Q: The target is a gamma-glutamylaminecyclotransferase-like protein from Rhipicephalinae, possibly a single domain of it.

Target sequence: MRKCARRTSFDFAFVCQRRCLLVPAALAQDTHSVFVYGTLKIGESHHFFLEDPENGRATLLGNAETIDEWPLVVVPSSGIPYLIPAKGEGYRVMGEVYTVDDDMLAKLDEIESVPDRYYREELDVQLLDQPDDSEGPFKAWNYFATHYEEMLQLPYISNFTTN

Starting minibinder: MRRRYEGMSPEERREAEQGEEAERIFERMLPRLRAVRNAEEAERIFEEAYPRLRAIVGFSRSKLYLYLRDRLSEPELRLLMEGLAEEARRR

Computed backbone of the complex, before any changes:
């Protein structure tokens, strides 16, 4: 494998503002909320993708839970968790929400092998670490299993962790 | 050996040599990863290779993982994933 010599654009970390308190600039006005429930979580095998500035920008918003119930399973052969798009089955799923830029969202699609292994769709989530008077539920992108019929007999869980 | 660089500029030659070195690192790394018996060994091999590949060809940890994902079997990748998770929890 040869060195990847192509570079699109070099982006410096600073946002040009008159003052930070007046207008927080969301880079590219394209900040996306992404709910992660599996290997991308803090302490899991893929979390380093969210930390890698070469992939783009990701900022932890907080711990979160889905509003609706969904089947979350772990395929035994791979140890990989999958969220199954069967709303109303399973449990409310625990995870984390990140705000990410366009570059990071595209990279997440790559690591999740969209559209072959997962597809990306919004679902309703609620932050767990907010004061009682915080904003209510919001939509965040999430990765559902594309092919899940054979997974439906696996045990459903509410929180993926590896020991 | 020196003949394989005939006709290249000095810069082109340096890039070719770097690419060949990176390829050798990958070629040695893959059989080792396929032979590991536990997650700790898999993570160690990954973390040994990453700094060298970053220095030589600018590889990120993300690029190295994606390269290996395409070349390791499911059980082999699982051991690597477990090792990376164990290391992440130690931080």

All structures and binding outcomes here are predicted from computed models of the complex, not measured.

What does the first step, F59S/S62L in the binder, do?

A: It is predicted to be very damaging, leaving no reliable pose. Binder Ser62 packed against target Phe49 and hydrogen-bonded to Asp52 and Asn55, bonds a leucine side chain cannot make. That may be the cause, though binder Phe59, without a steady contact, changes too.

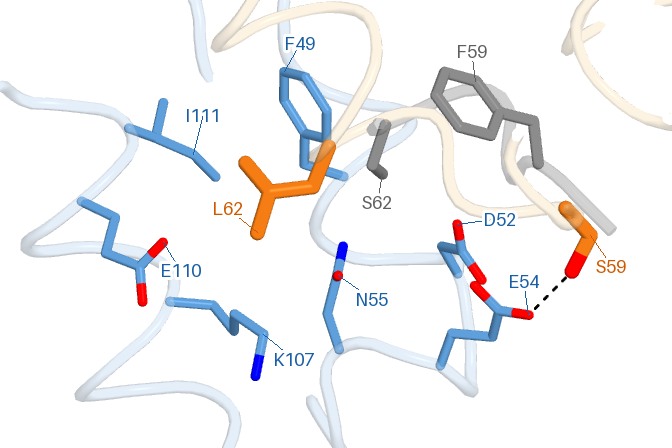
S62L and F59S near target Phe49, Asp52 and Asn55, with old side chains gray, new ones orange and target residues blue. Each close-up shows one of several predicted models, with close polar atoms joined by dashes; the discussion ignores those that don't recur across predictions.

Q: And G19P/R78Q/L84W/A85L?

A: The modelled interface deteriorates, and the pose shifts. Binder Gln78 only grazes target Ser78, losing arginine's hydrogen bond to the Pro76 backbone. The bulky Trp84 rests on target Phe48 instead of Ser45, while Leu85 keeps alanine's partners and Pro19 has none. Binder helices 3 and 4 also lose hydrophobic packing.

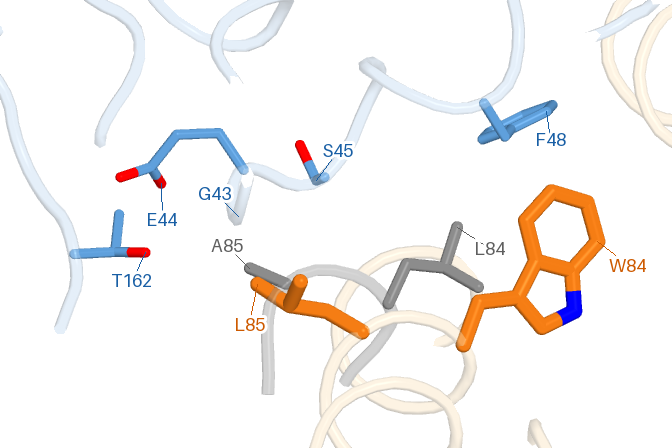
A85L and L84W beside target Glu44, Ser45 and Phe48.

Q: What about Y67F/E74D?

A: This is far inferior by the score, with no dependable placement. Binder Tyr67 had no steady contact, but Glu74 hydrogen-bonded to target Ser77, which the shorter aspartate may not reach.

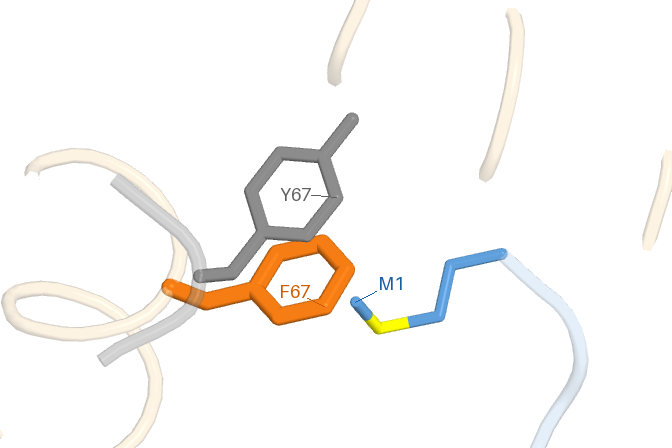
Y67F laid onto the earlier pose, with target Met1.

Q: How does V57E/L66M fare?

A: It is predicted to bind much more weakly. Binder Leu66 packed against target Phe49 and Ile111, whereas methionine meets Glu110 instead, and binder Met81 loses target Ile80. Glu57 makes no steady contact, but its charge might disturb the binder's fold.

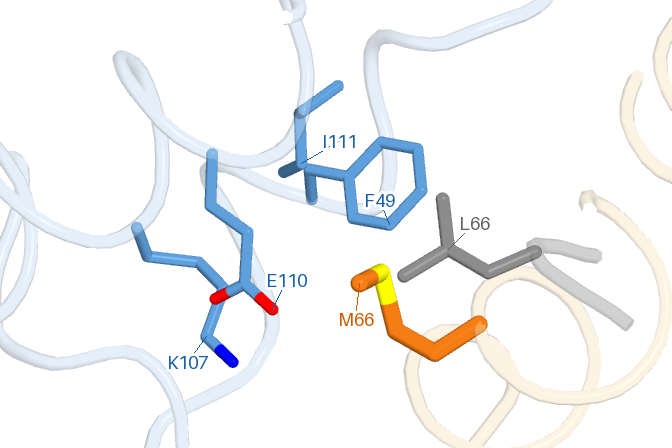
L66M among target Phe49, Glu110 and Ile111.

Q: Next is E74H/R78F.

A: The modelled interface deteriorates sharply. Binder His74 loses hold of target Ser77, and Phe78 packs on Ser78 and Gly79 but has no side-chain donor for the loop's backbone. The pose shifts, and new contacts with target Phe10 and Phe48 apparently fail to compensate.

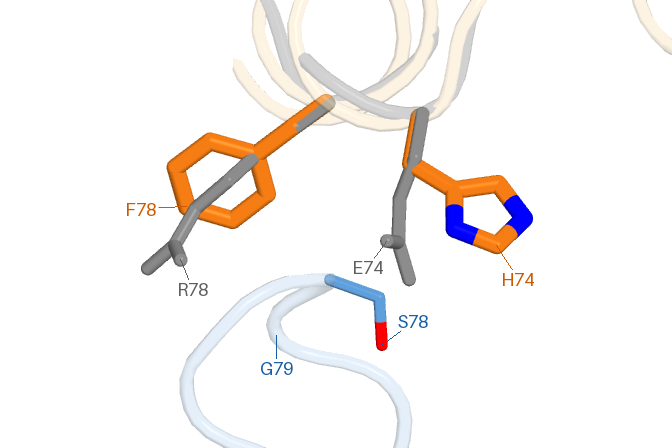
R78F and E74H near target Ser78 and Gly79, with the old binder laid onto the new pose.

Q: What happens with Y67I/R78A/L84T/R89H?

A: It is predicted to be very harmful, and no convincing pose emerges. Three contacts along binder helix 4 are altered together: Arg78 with the target's Pro76 backbone, Leu84 with Ser45, and Arg89 with Gly43 and Thr162. No single replacement can be blamed.

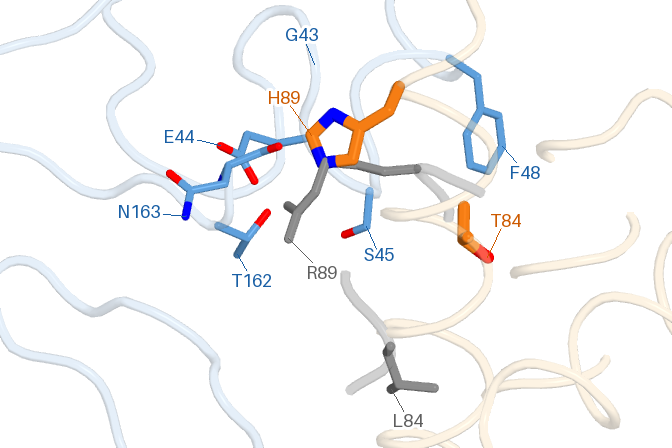
R89H and L84T near target Gly43, Ser45 and Thr162.

Q: And G19L/V57Q/R61M/M81T?

A: Much weaker binding is predicted, in a shifted pose. Binder Met81 lay against target Ser45, His46 and Ile80; the short threonine only brushes the first two, probably leaving a gap. Met61 keeps target Phe48, Leu19 gains Phe12, and Gln57 has no steady partner.

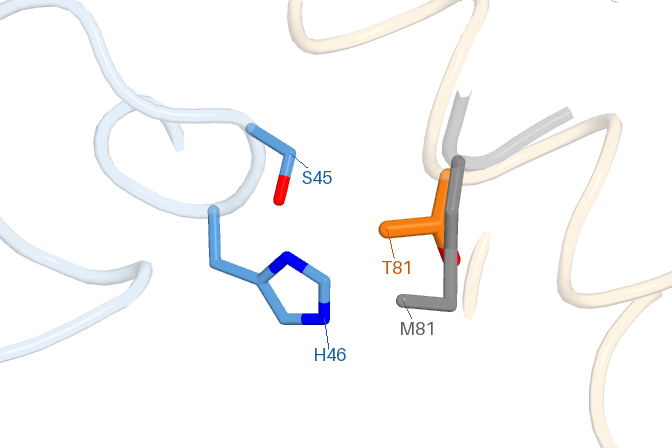
M81T beside target Ser45 and His46, with the old binder laid onto the new pose.

Q: What does L66A/A88S do?

A: It is far inferior by the score, with no trustworthy pose. Alanine is probably too small to replace binder Leu66 against target Phe49 and Ile111. Binder Ser88 also adds a hydroxyl where alanine packed against target Gly43.

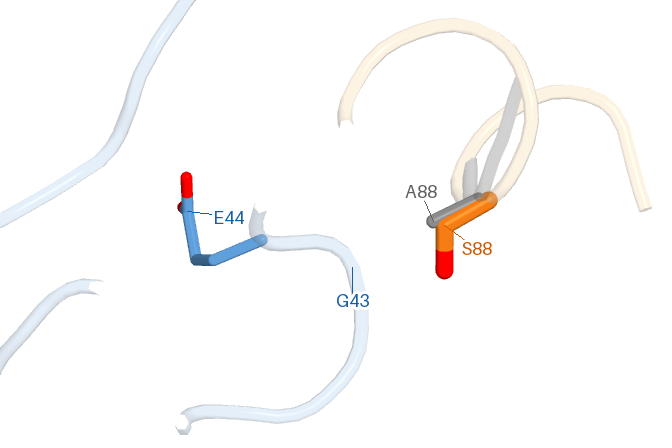
A88S laid onto the earlier pose, near target Gly43 and Glu44.

Q: And R61S/E74M?

A: The pair is predicted to be severely damaging, and the binder's position becomes uncertain. Serine lacks the long chain that binder Arg61 laid on target Phe48, and methionine cannot reproduce Glu74's hydrogen bond to target Ser77. Either could matter.

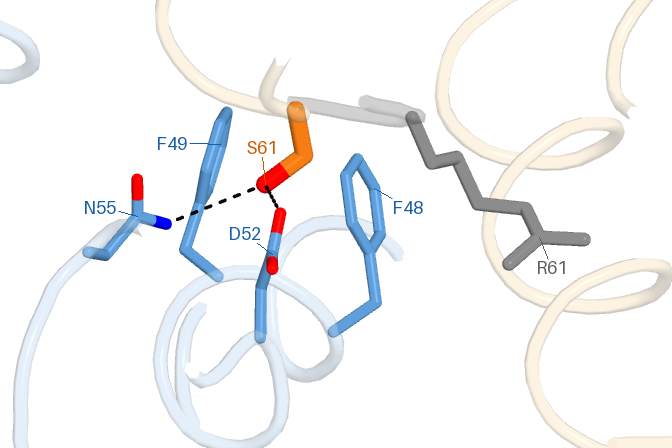
R61S near target Phe48 and Phe49.

Q: How about R71Y/A85S/R89Q/R91L?

A: This is also predicted to be very harmful, without a credible pose. Binder Arg71 and Arg91 had no steady contacts, while Ala85 packed on target Glu44 and Ser45, and Arg89 bonded to Gly43 and Thr162. The individual effects cannot be separated.

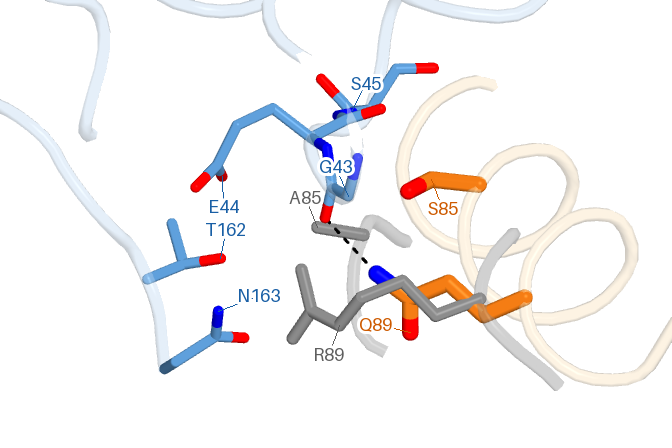
R89Q and A85S near target Gly43, Glu44, Ser45 and Thr162.

Q: What follows from E23D/R78Q?

A: Weaker binding is predicted. Binder position 23 has no steady contact either way. Gln78 packs on target Ser78 but again lacks the bond to Pro76, perhaps loosening the neighborhood: binder Met81 loses target Ile80, and Tyr65 loses Ile111.

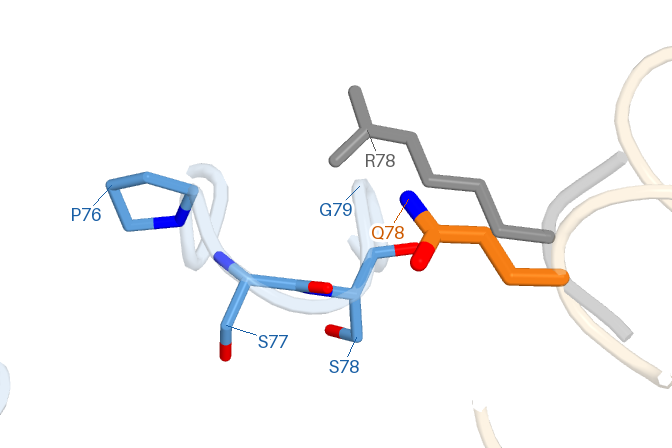
R78Q beside target Pro76, Ser77 and Ser78.

Q: And E17M/R61K?

A: This is superior to the starting design by the score and becomes the running best. The contacts do not explain why. Binder Lys61 packs on target Phe48 as arginine did, position 17 has no steady contact, and binder Tyr65 even loses target Ile111.

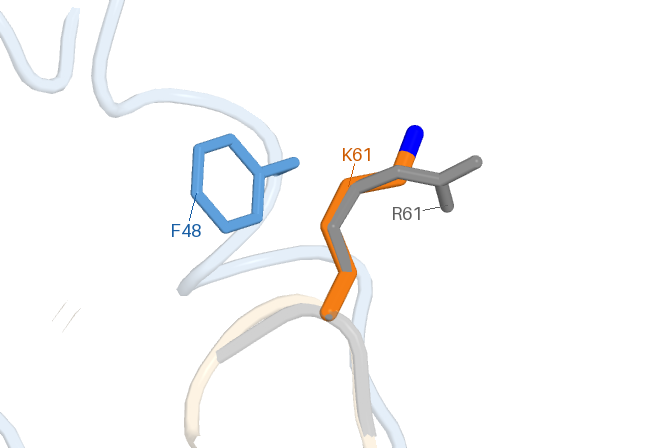
R61K against target Phe48.

Q: From that design, what does K61R/L84A do?

A: It is predicted to bind far more weakly. Both replacements keep their target partners, Phe48 and Ser45, but binder Tyr65 and Glu74 lose hydrogen bonds to target His46 and Ser77. The smaller Ala84 may support helix 4 less well, though the return to arginine could contribute.

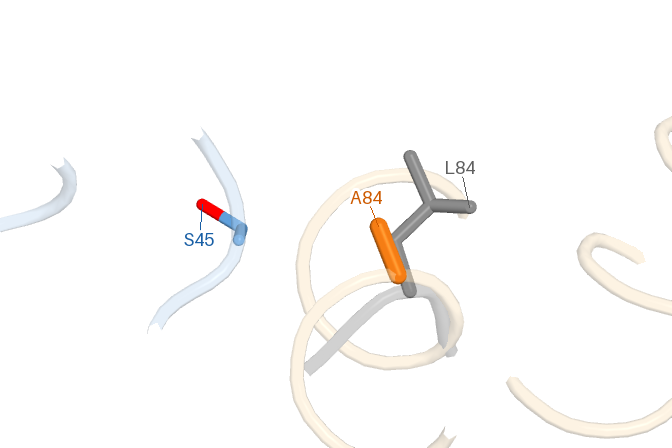
L84A beside target Ser45, with the old binder laid onto the new pose.

Q: What about G19N/Y65M?

A: It is predicted to be harmless but no gain, so the running best stays. Binder Met65 gives up target His46 yet still packs on Phe48 and Phe49, suggesting that hydrophobic cover matters more here than tyrosine's hydrogen bond. Asn19 has no steady partner.

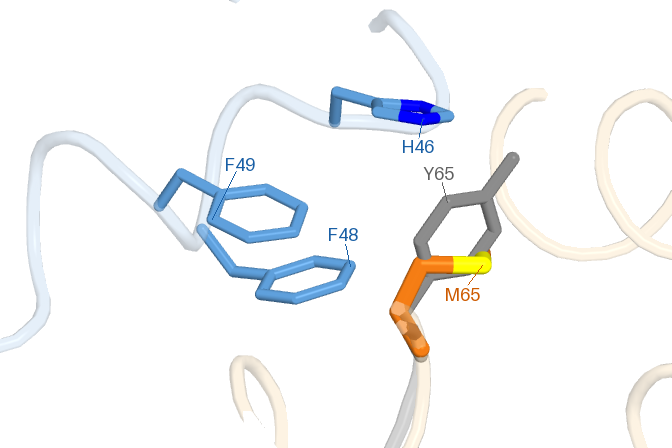
Y65M near target His46, Phe48 and Phe49, with the old binder laid onto the new pose.

Q: And F59M/Y67M/R78H/R89Q?

A: The modelled interface improves, and all four join the running best. Binder Met67 now packs on target Phe12, which Met59 grazes. His78 lies along target Ser77, Ser78 and Gly79, bonding to the Ser77 backbone, so a ring with a hydrogen-bonding group may suit this loop. Gln89 bonds to the target's Gly43 and Thr162 backbones. Meanwhile binder Glu74 leaves target Ser77 for Ile80 and a salt bridge with Arg117. The credit cannot be divided.

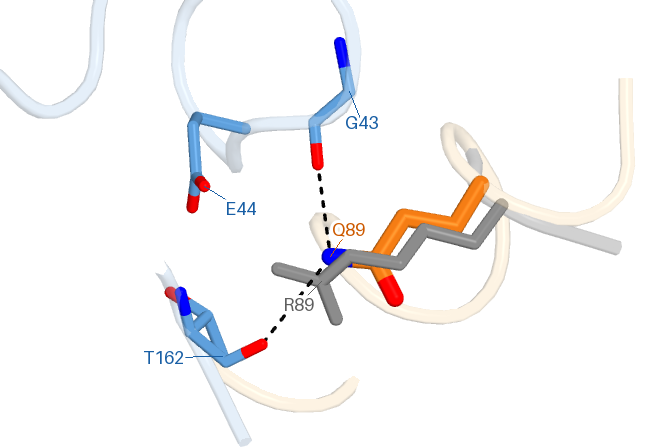
R89Q near target Gly43 and Thr162, with the old binder laid onto the new pose.

Q: On that background, what does R71H/E74L do?

A: It is predicted to be tolerated, about level with the running best, and is not kept. Binder Leu74 trades the salt bridge for packing on target Arg117 and retains Ile80, so the charge seems dispensable here. His71 only skims target Ser9.

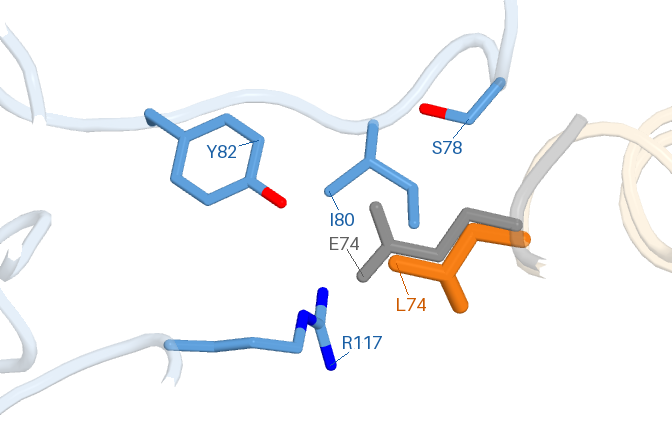
E74L near target Ile80 and Arg117.

Q: And K63R/L66I/R69Q/E74D?

A: The modelled interface is about as good, so the running best stands. Binder Ile66 keeps target Phe49 but swaps Ile111 for Glu110, while Tyr65 regains Ile111. Gln69 retains only the backbone bond to target Ile111, but removes a positive charge near Arg117, perhaps an even trade. Asp74 preserves the salt bridge, and Arg63 loses a faint touch on target Val15.

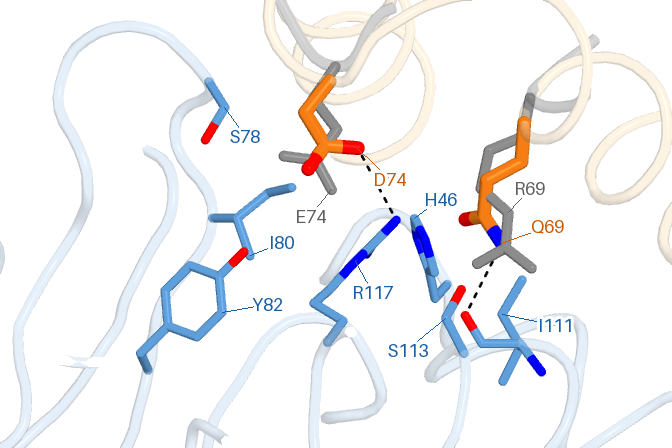
R69Q and E74D near target Ile80, Ile111 and Arg117.

Q: What does V57E/M81L do?

A: It is predicted to be highly damaging. Binder Leu81 keeps methionine's partners, yet Pro75 and His78 lose packing on target Ser77, and Glu74 loses Ile80. Branching at position 81 may reseat helix 4. However, Glu57, which drops a light contact with target Cys16, also featured in an earlier large decline.

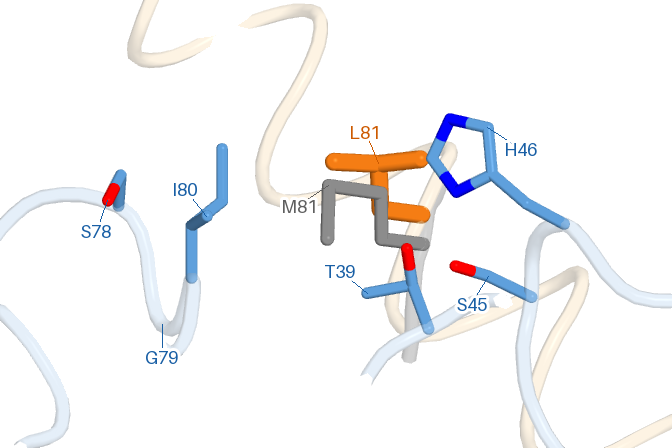
M81L among target Ser45, His46 and Ile80.

Q: Which design is best overall?

A: The one carrying E17M/F59M/R61K/Y67M/R78H/R89Q, far superior to the start by the score, with a confidently modelled interface.

Final sequence: MRRRYEGMSPEERREAMQGEEAERIFERMLPRLRAVRNAEEAERIFEEAYPRLRAIVGMSKSKLYLMLRDRLSEPELHLLMEGLAEEAQRR

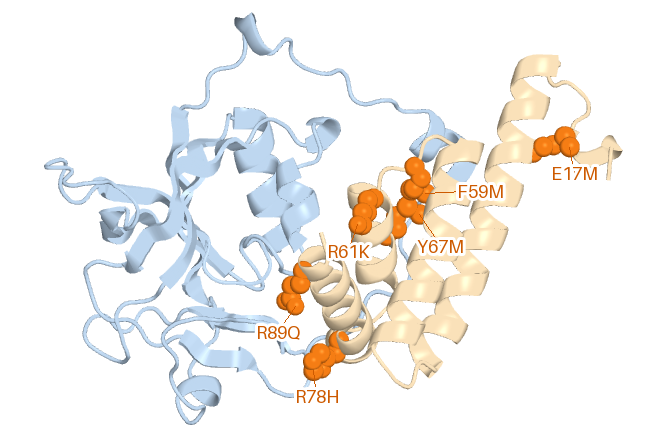
The final complex, with the target pale blue, the binder pale orange and side chains differing from the start as orange spheres.

Q: What does this target want from a binder?

A: On binder helix 3, the predictions favor covering target Phe48, Phe49 and Ile111 with a long side chain at 61, tyrosine or methionine at 65, and leucine or isoleucine at 66. Small, polar Ser62 serves target Asp52 and Asn55, a donor at 69 meets the Ile111 backbone, and Met67 reaches Phe12.

On helix 4, they favor His78 along the target's Ser77 loop, Met81 against His46 and Ile80, Leu84 on Ser45, alanines at 85 and 88, and a donor at 89 for the Gly43 backbone. Position 74 accepts an acid or leucine once it faces target Arg117.

They disfavor designs that shrink binder positions 61, 66, 81 or 84, enlarge 62, or put glutamate at 57 or glutamine at 78. Every replacement came with others, so these preferences remain inferences.